# Shaping a minibinder against a Corynebacterium YbjN domain-containing protein

A protein surface that mixes hydrophobic, polar and charged groups poses a double problem: a binder must cover the hydrophobic ones while compensating the others for the water they lose. The target here, a YbjN domain-containing protein from Corynebacterium, presents such a surface across strands, helices and loops. The effects described below come from a structural model, so structures and outcomes alike are plausible predictions that no measurement has verified.

The target sequence, possibly a single domain of the protein, is: MARRSHPAALRIFEAVHAWLRSVRLPVRFGHESFLVTTDHAAVEITYDPYRDALVVHGMWPKEATVDTLERLTNFVDFWNVNRIQPIGYMLTGEDASLGVGCVVHLPDASQCSAEELGDAVDHYLAMVDIFFIEMEHFLPDVCGTTVDHHPYMLRLPTMPIIESPPR

The starting minibinder, 74 residues long, is: MAELFLAQARYLLERGRLLEERRTPDGYVIRYLETPDGDRYILVISPSGRPVAIARVVRREMLDVIEFIQRRRR

Predicted starting complex, target first:
């Protein structure tokens, strides 16, 4: 039985949804989240009620290969030392898949106006794109592109993928 | 490729120094670990005790993110 969301969650989701519609980004809905595909990332936007944070989580829509592992690790490590956000990470799943993700968050999201929430999403989507653009410049010989029909962000093997909008 | 995952998971279980551990309500265990060479990882362990994911991280803040994501799966 699902527990009631944080009181601010509905307002935050409504504000983010209105902003996404205003910029005409194609949006799908995940479990209490928005799923957005940019040119460079599969992005999930959600609200963490335990930390009162709006979370923007980007996943590289391609799969890393063993041949690129060392370079990707070096890039992610270097990025995280030199940048506050987004925080990059490497993910290896049970099926030995190799993914790269990054995350950025807005603290105190319940205290933000709808305009501030929209501005944050705008900036954070750009930050996620910049992360992957710079990573791809670092690795110009990336293996072929795979676009996931389920733009789910974190590649944990047990994470459900939800495509349908909540009704 | 599955052999690489299992080898890395076993290495983390045998040689990783546990920095912090969290549990989800449905029984997943999330361990923040440091290897002898100073690298940091998060190891996700299913309720049955099987490793299911490894994330290489530099920043502790990723523990909060991974815990949140794992909890939302339900």
């Amino acid at each position: 039985m699902a527990r009631r969301s944080h009181p601010a969650a509905l307002r935050i989701f409504e504000a983010v949804h209105a902003w996404l519609r205003s910029v005409r980004l194609p949006v799908r809905f995940g479990h209490e989240s928005f799923l957005v595909t940019t040119d460079h990332a599969a992005v999930e936007i959600t609200y963490d009620p335990y930390r009162d944070a709006l979370v923007v989580h980007g996943m590289w829509p391609k799969e890393a290969t063993v041949d690129t592992l060392e370079r990707l690790t070096n890039f992610v490590d270097f990025w995280n030392v030199n940048r506050i956000q987004p925080i990059g990470y490497m993910l290896t799943g049970e099926d030995a898949s190799l993914g790269v993700g990054c995350v950025v968050h807005l603290p105190d999201a319940s205290q933000c106006s709808a305009e501030e929430l929209g501005d944050a999403v705008d900036h954070y989507l750009a930050m996620v794109d910049i992360f992957f653009i710079e990573m791809e410049h670092f690795l110009p010989d990336v293996c072929g592109t795979t676009v996931d029909h389920h733009p789910y962000m974190l590649r944990l093997p047990t994470m459900p993928i939800i495509e349908s909008p909540p009704r | 490729m599955a052999e690489l995952f299992l080898a890395q998971a076993r290495y983390l279980l045998e040689r990783g120094r546990l920095l912090e551990e969290r549990r989800t309500p449905d029984g997943y265990v999330i361990r923040y670990l440091e290897t002898p060479d100073g690298d940091r990882y998060i190891l996700v362990i299913s309720p049955s005790g099987r490793p299911v994911a490894i994330a290489r991280v530099v920043r502790r803040e990723m523990l909060d993110v991974i815990e949140f994501i794992q909890r939302r799966r339900r």

Each step changes the template, meaning the best design so far. Residues belong to the binder unless assigned to the target.

## 1. F5Q/A53G/E67D

The first step changes Phe5 in helix 1, Ala53 in strand 4 and Glu67 in helix 2. None has assignable contacts, because the starting design lacks a reliable placement on the target. The predicted outcome for target engagement is a loss. The variant is also unplaced. Removing an aromatic ring or loosening a strand with glycine could be costly, but the effects cannot be separated.

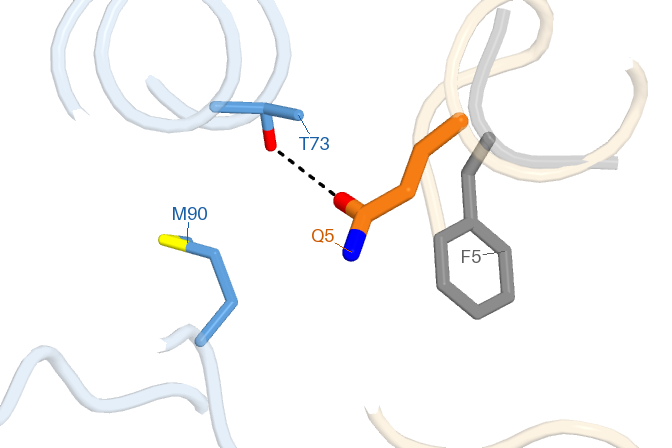
F5Q near target Thr73 and Met90, with the old binder laid onto the new pose, the old side chain gray, the new one orange and target residues blue. In every panel, a dashed line is a polar contact in that particular model; the text goes by what most predictions agree on, which may be fewer bonds.

## 2. A53Q/R56E/V58H

Ala53 and Arg56 in strand 4 change along with Val58 in the following loop, all without known partners. Together the changes weaken predicted binding. No dependable pose emerges, and the charge reversal at position 56 is only one possible cause.

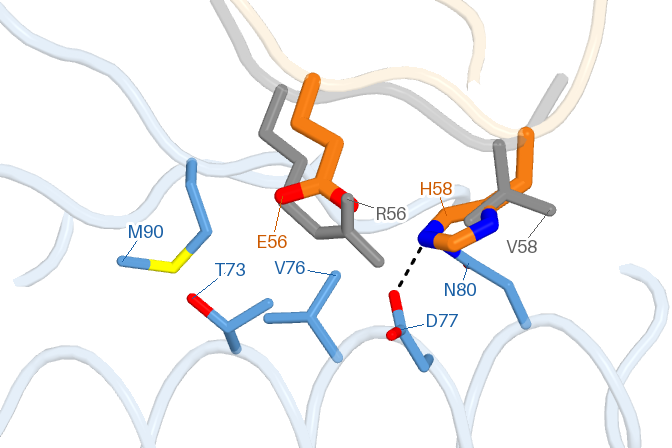
R56E/V58H with target Thr73, Val76, Asp77, Asn80 and Met90.

## 3. F5Y/R56Q/R59H

Phe5 gains a hydroxyl, while Arg56 and the loop residue Arg59 lose their guanidinium groups; their original contacts are undefined. This variant is predicted to engage the target less strongly than the template does. Its placement remains uncertain, though the reduced positive charge may suit the target's acidic groups poorly.

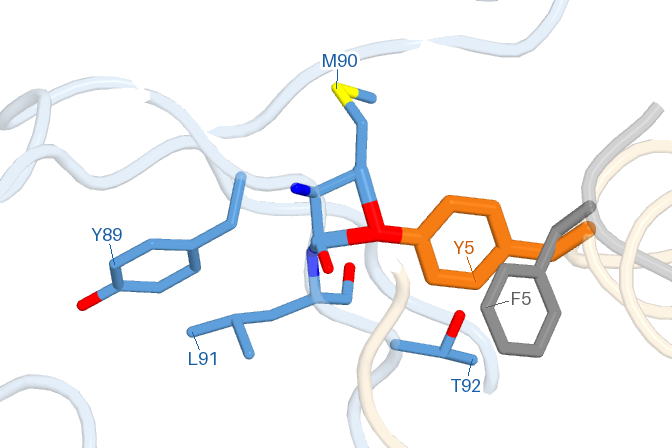
F5Y beside target Tyr89, Met90, Leu91 and Thr92, with the old binder overlaid on the new pose.

## 4. A2N

Ala2, at the start of helix 1 and with no established partner, becomes a polar asparagine. For this change, the computed verdict is binding roughly unchanged from the template, which is retained. There are still no trustworthy contacts to interpret.

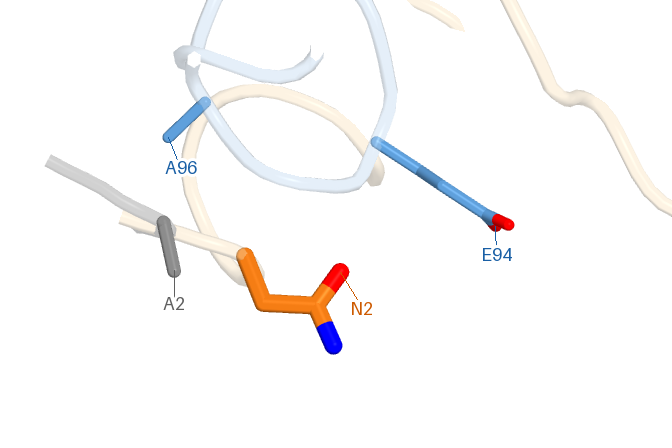
A2N near target Glu94 and Ala96.

## 5. R56I

Arg56, its contacts unresolved, gives way to a branched hydrophobic residue of the kind that strands generally accommodate. Swapping in R56I is expected to leave a weaker binder. The pose stays unsettled, but this isolated change suggests that arginine's charge or reach matters more than strand preference.

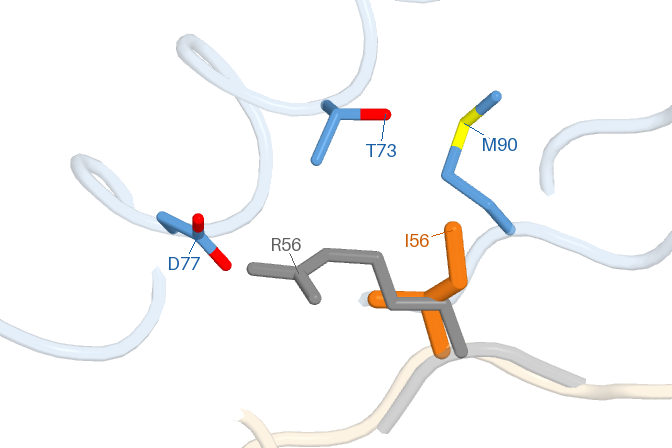
R56I with target Thr73, Asp77 and Met90.

## 6. F5D/V44I/E61Y

Phe5 becomes acidic, Val44 in strand 3 grows slightly, and Glu61 in helix 2 becomes aromatic. None has a defined partner in the template. For this variant, modelled binding deteriorates. With neither design firmly docked, contacts cannot explain the decline.

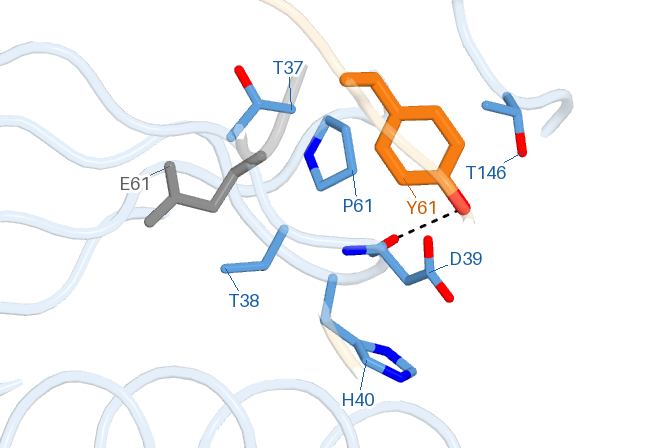
E61Y near target Thr37, Thr38, Asp39 and His40, with the old binder superposed on the new pose.

## 7. R56Q

Arg56, still without assigned contacts, becomes glutamine, which can form hydrogen bonds but carries no charge. The expected result for engagement is a loss, again without a settled pose. Since both polar and hydrophobic neutral replacements fare worse, positive charge is plausibly what this position needs.

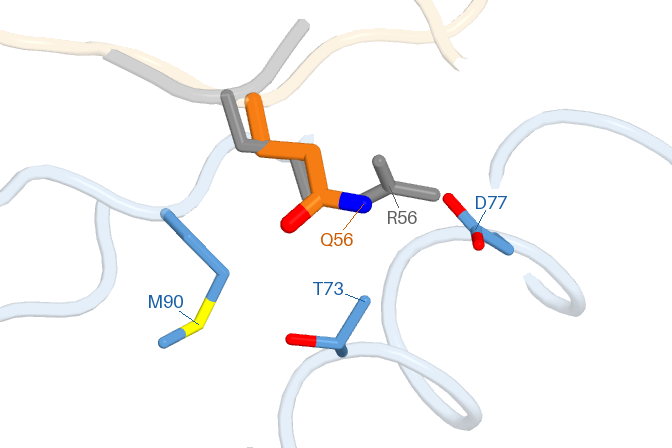
R56Q beside target Thr73, Asp77 and Met90.

## 8. R59S

Arg59, whose partners are undetermined, shrinks to serine. R59S has essentially no effect on predicted binding and is not carried forward. Ser59 makes no persistent contact with the target, and the result suggests that arginine contributes little here in the starting design.

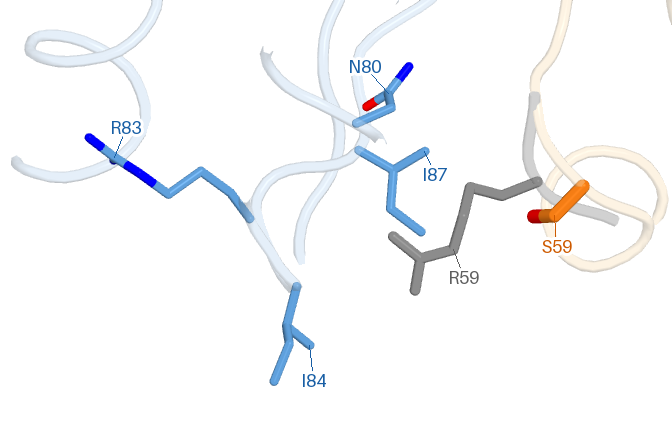
R59S with target Asn80, Arg83, Ile84 and Ile87.

## 9. R56K/R59E/M62D

Position 56 keeps its charge as lysine, while Arg59 and Met62 of helix 2 become acidic. No contacts are established for the original residues. The variant is modelled as engaging the target less strongly than the template. Its position is unresolved; the added negative charge may repel the target, although lysine could also be an imperfect substitute for arginine.

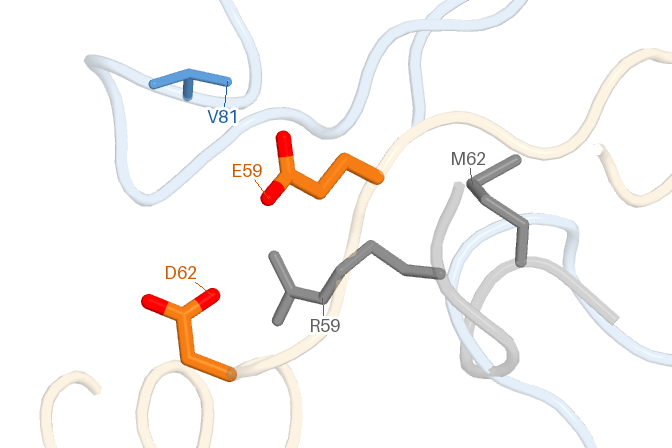
R59E/M62D near target Val81, with the old binder laid onto the new pose.

## 10. M62I

Flexible Met62, with no identified partner, becomes the stiffer isoleucine. The prediction for this change is binding about level with the template, so the starting design stays. The variant is no more clearly placed, and hydrophobic shape at this position appears to matter little.

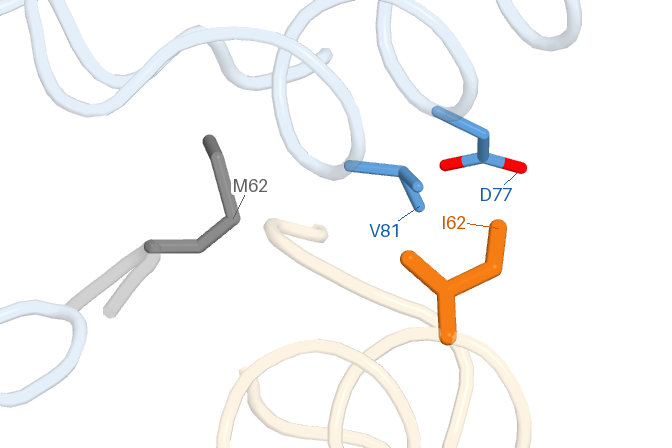
M62I near target Asp77 and Val81, with the old binder overlaid on the new pose.

## 11. R73I

Arg73 lies in a run of arginines ending helix 2 and has no defined contacts. Swapping in R73I is predicted to give a far stronger binder, which becomes the template. The binder now has an interpretable pose, yet Ile73 only grazes target Leu154. So slight a contact does not explain the gain, which may be indirect.

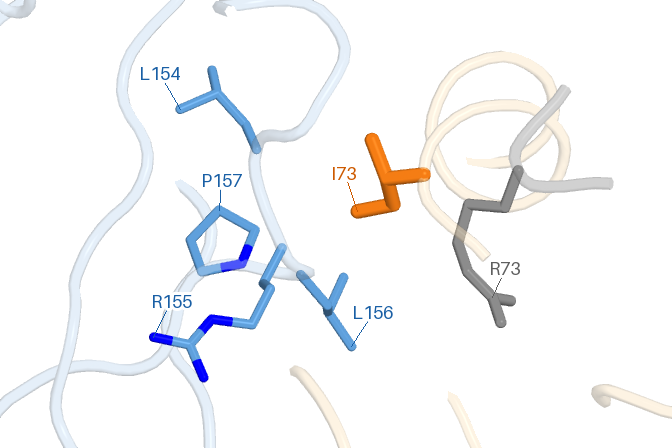
R73I beside target Leu154, Arg155, Leu156 and Pro157, with the old binder superposed on the new pose.

## 12. V57A/M62Q/I73R

This step shortens Val57, makes position 62 polar and restores Arg73. In the template, the loop residue Val57 has no lasting target contact, Met62 brushes target Asn80, Ile87, Gly88 and Tyr89, and Ile73 grazes target Leu154. For this variant, predicted binding improves greatly, and all three changes are carried forward.

Gln62 forms hydrogen bonds to target Asn80 and the backbone of target Gly88. Ala57 remains without a regular partner, and Arg73 lightly meets target Leu91 and Thr158. Glutamine offers roughly methionine's reach with an amide that can satisfy polar groups, making it a likely contributor, although no variant isolates it.

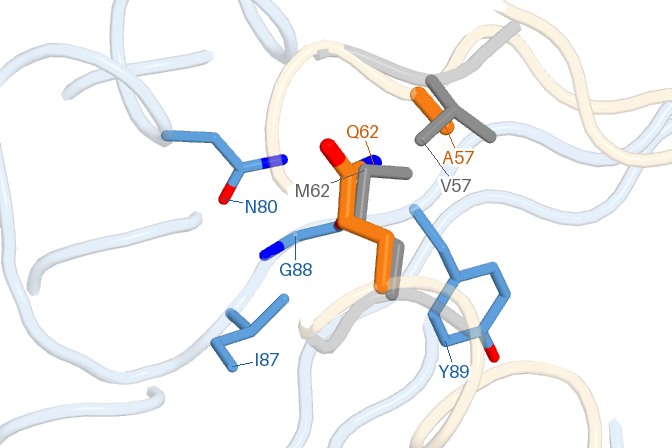
M62Q/V57A with target Asn80, Ile87, Gly88 and Tyr89.

## 13. R59L/I66Q/R73E

In this template, Arg59 hydrogen-bonds to the backbone of target Asn80, Arg83 and Ile84, and lies against target Asn80, Ile84 and Ile87. Ile66 in helix 2 rests on target Tyr89 and Leu91, while Arg73 skims target Leu91 and Thr158. The predicted outcome of changing all three is a large loss of engagement.

The binder adopts a different pose, with Leu59 against target Ser164 and neither Gln66 nor Glu73 holding a contact. Leucine cannot reproduce arginine's side-chain hydrogen bonds, and glutamine is a poorer match for a hydrophobic patch, so several causes may combine.

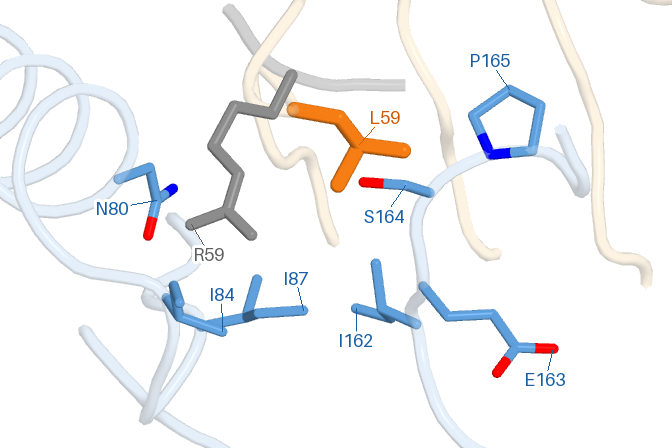
R59L with target Asn80, Ile84, Ile87 and Ser164.

## 14. F5Y/I66M/R73L

Phe5 sits against target Thr92, Gly93 and Glu94, Ile66 covers target Tyr89 and Leu91, and Arg73 just reaches target Leu91 and Thr158. F5Y/I66M/R73L sharply weakens modelled binding.

The pose shifts. Tyr5 hydrogen-bonds to the backbone of target Met90 and contacts target Met90, Thr92 and Leu98. Met66 meets target Ile87 and Tyr89, and Leu73 brushes target Leu91. Met1 gains contacts with target Thr65 and Leu98, and Leu4 with target Leu69. However, Arg50 loses its salt bridge to target Glu94, and Ile54 its backbone hydrogen bonding to target Thr92. The new packing apparently cannot repay these lost polar interactions.

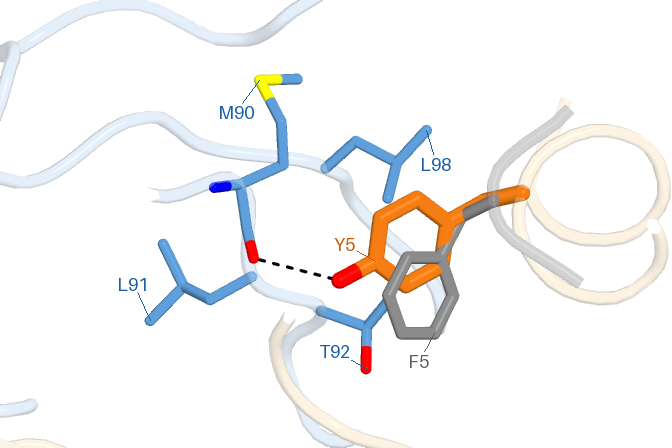
F5Y among target Met90, Leu91, Thr92 and Leu98, with the old binder laid onto the new pose.

## 15. R73L

Arg73, in marginal contact with target Leu91 and Thr158, now becomes leucine on its own. The variant is expected to engage the target less strongly than the template does.

Leu73 finds no stable partner. Elsewhere, Val52 gains a backbone hydrogen bond with target Glu94, while Gln62 loses its bond to target Asn80, which may account for the decline. Because isoleucine is favorable here in step 11, the effect probably depends on side-chain shape or the surrounding sequence rather than on hydrophobicity alone.

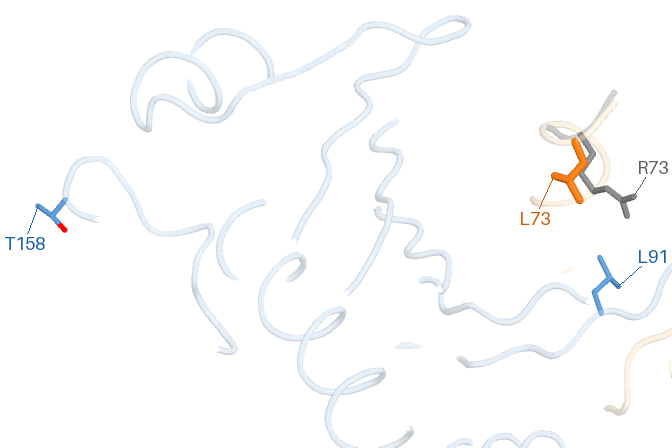
R73L beside target Leu91 and Thr158.

## 16. Q62D/F68R/R73D

Along helix 2, Gln62 bonds to target Asn80 and Gly88, Phe68 lies over target Thr46, Asp48 and Val55, and Arg73 skims target Leu91 and Thr158. For these changes, the computed verdict is binding greatly weakened relative to the template, which is kept.

The binder no longer settles into a reliable pose. Aspartate lacks glutamine's reach and donor group, and arginine replaces an aromatic packing surface with a flexible, charged one. Either could contribute, as could the charge reversal at position 73.

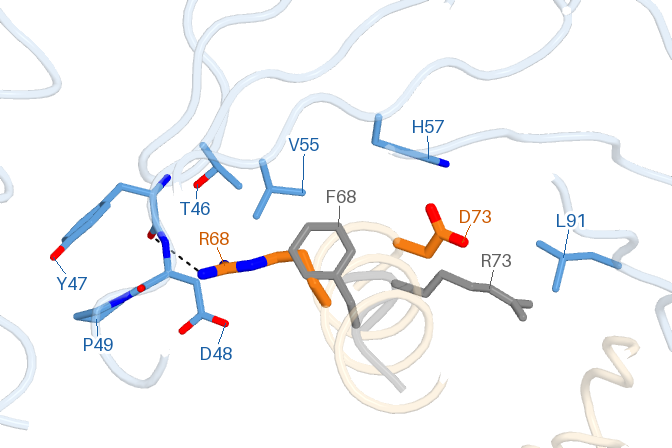
F68R/R73D with target Thr46, Asp48, Val55, His57 and Leu91.

## The resulting design and what the target favors

The best design comes from step 12. With Arg73 restored, it differs from the start only by V57A/M62Q, yet has a confidently modelled interface and far better predicted binding.

Its sequence is: MAELFLAQARYLLERGRLLEERRTPDGYVIRYLETPDGDRYILVISPSGRPVAIARAVRREQLDVIEFIQRRRR

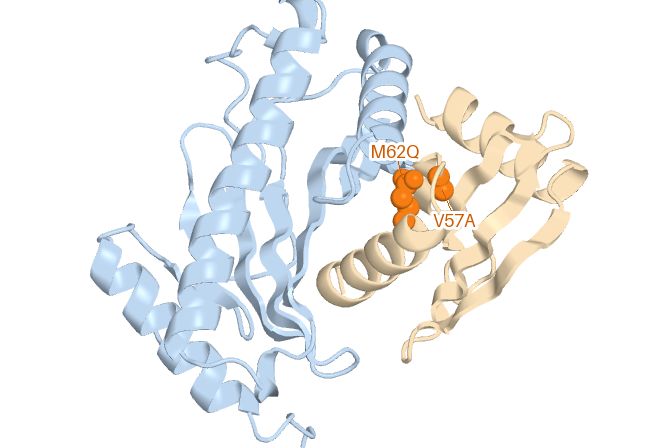
The whole final complex, with the target pale blue, the binder pale orange and the V57A/M62Q side chains as orange spheres.

The predictions favor a hydrophobic face on helix 2. Val65 meets target Ile87 and Val103, Ile66 covers target Tyr89 and Leu91, Phe68 lies over target Thr46, Asp48 and Val55, and Ile69 rests on target His57 and Tyr89. Further packing comes from Phe5 against target Thr92 to Glu94, and Val58 against target Asp77, Asn80 and Val81.

Beside this face, the model favors long hydrogen-bonding side chains, with Gln62 and Arg59 reaching target Asn80 and nearby backbone, while the backbone of Ile54 pairs with target Thr92. Complementary charges complete the interface: Arg56, Arg50 and Arg72 form salt bridges with target Asp77, Glu94 and Glu44 respectively, and Asp64 and Glu67 with target Arg51. Arg22 also lies near target Arg51, a possible repulsion that remains untested.

Single changes argue against neutralizing Arg56 and against leucine at position 73 in the final design. Combined changes argue, less specifically, against acidic residues at positions 59 and 62, polar replacements for Phe5, Ile66 or Phe68, and extra packing gained at the expense of backbone pairing.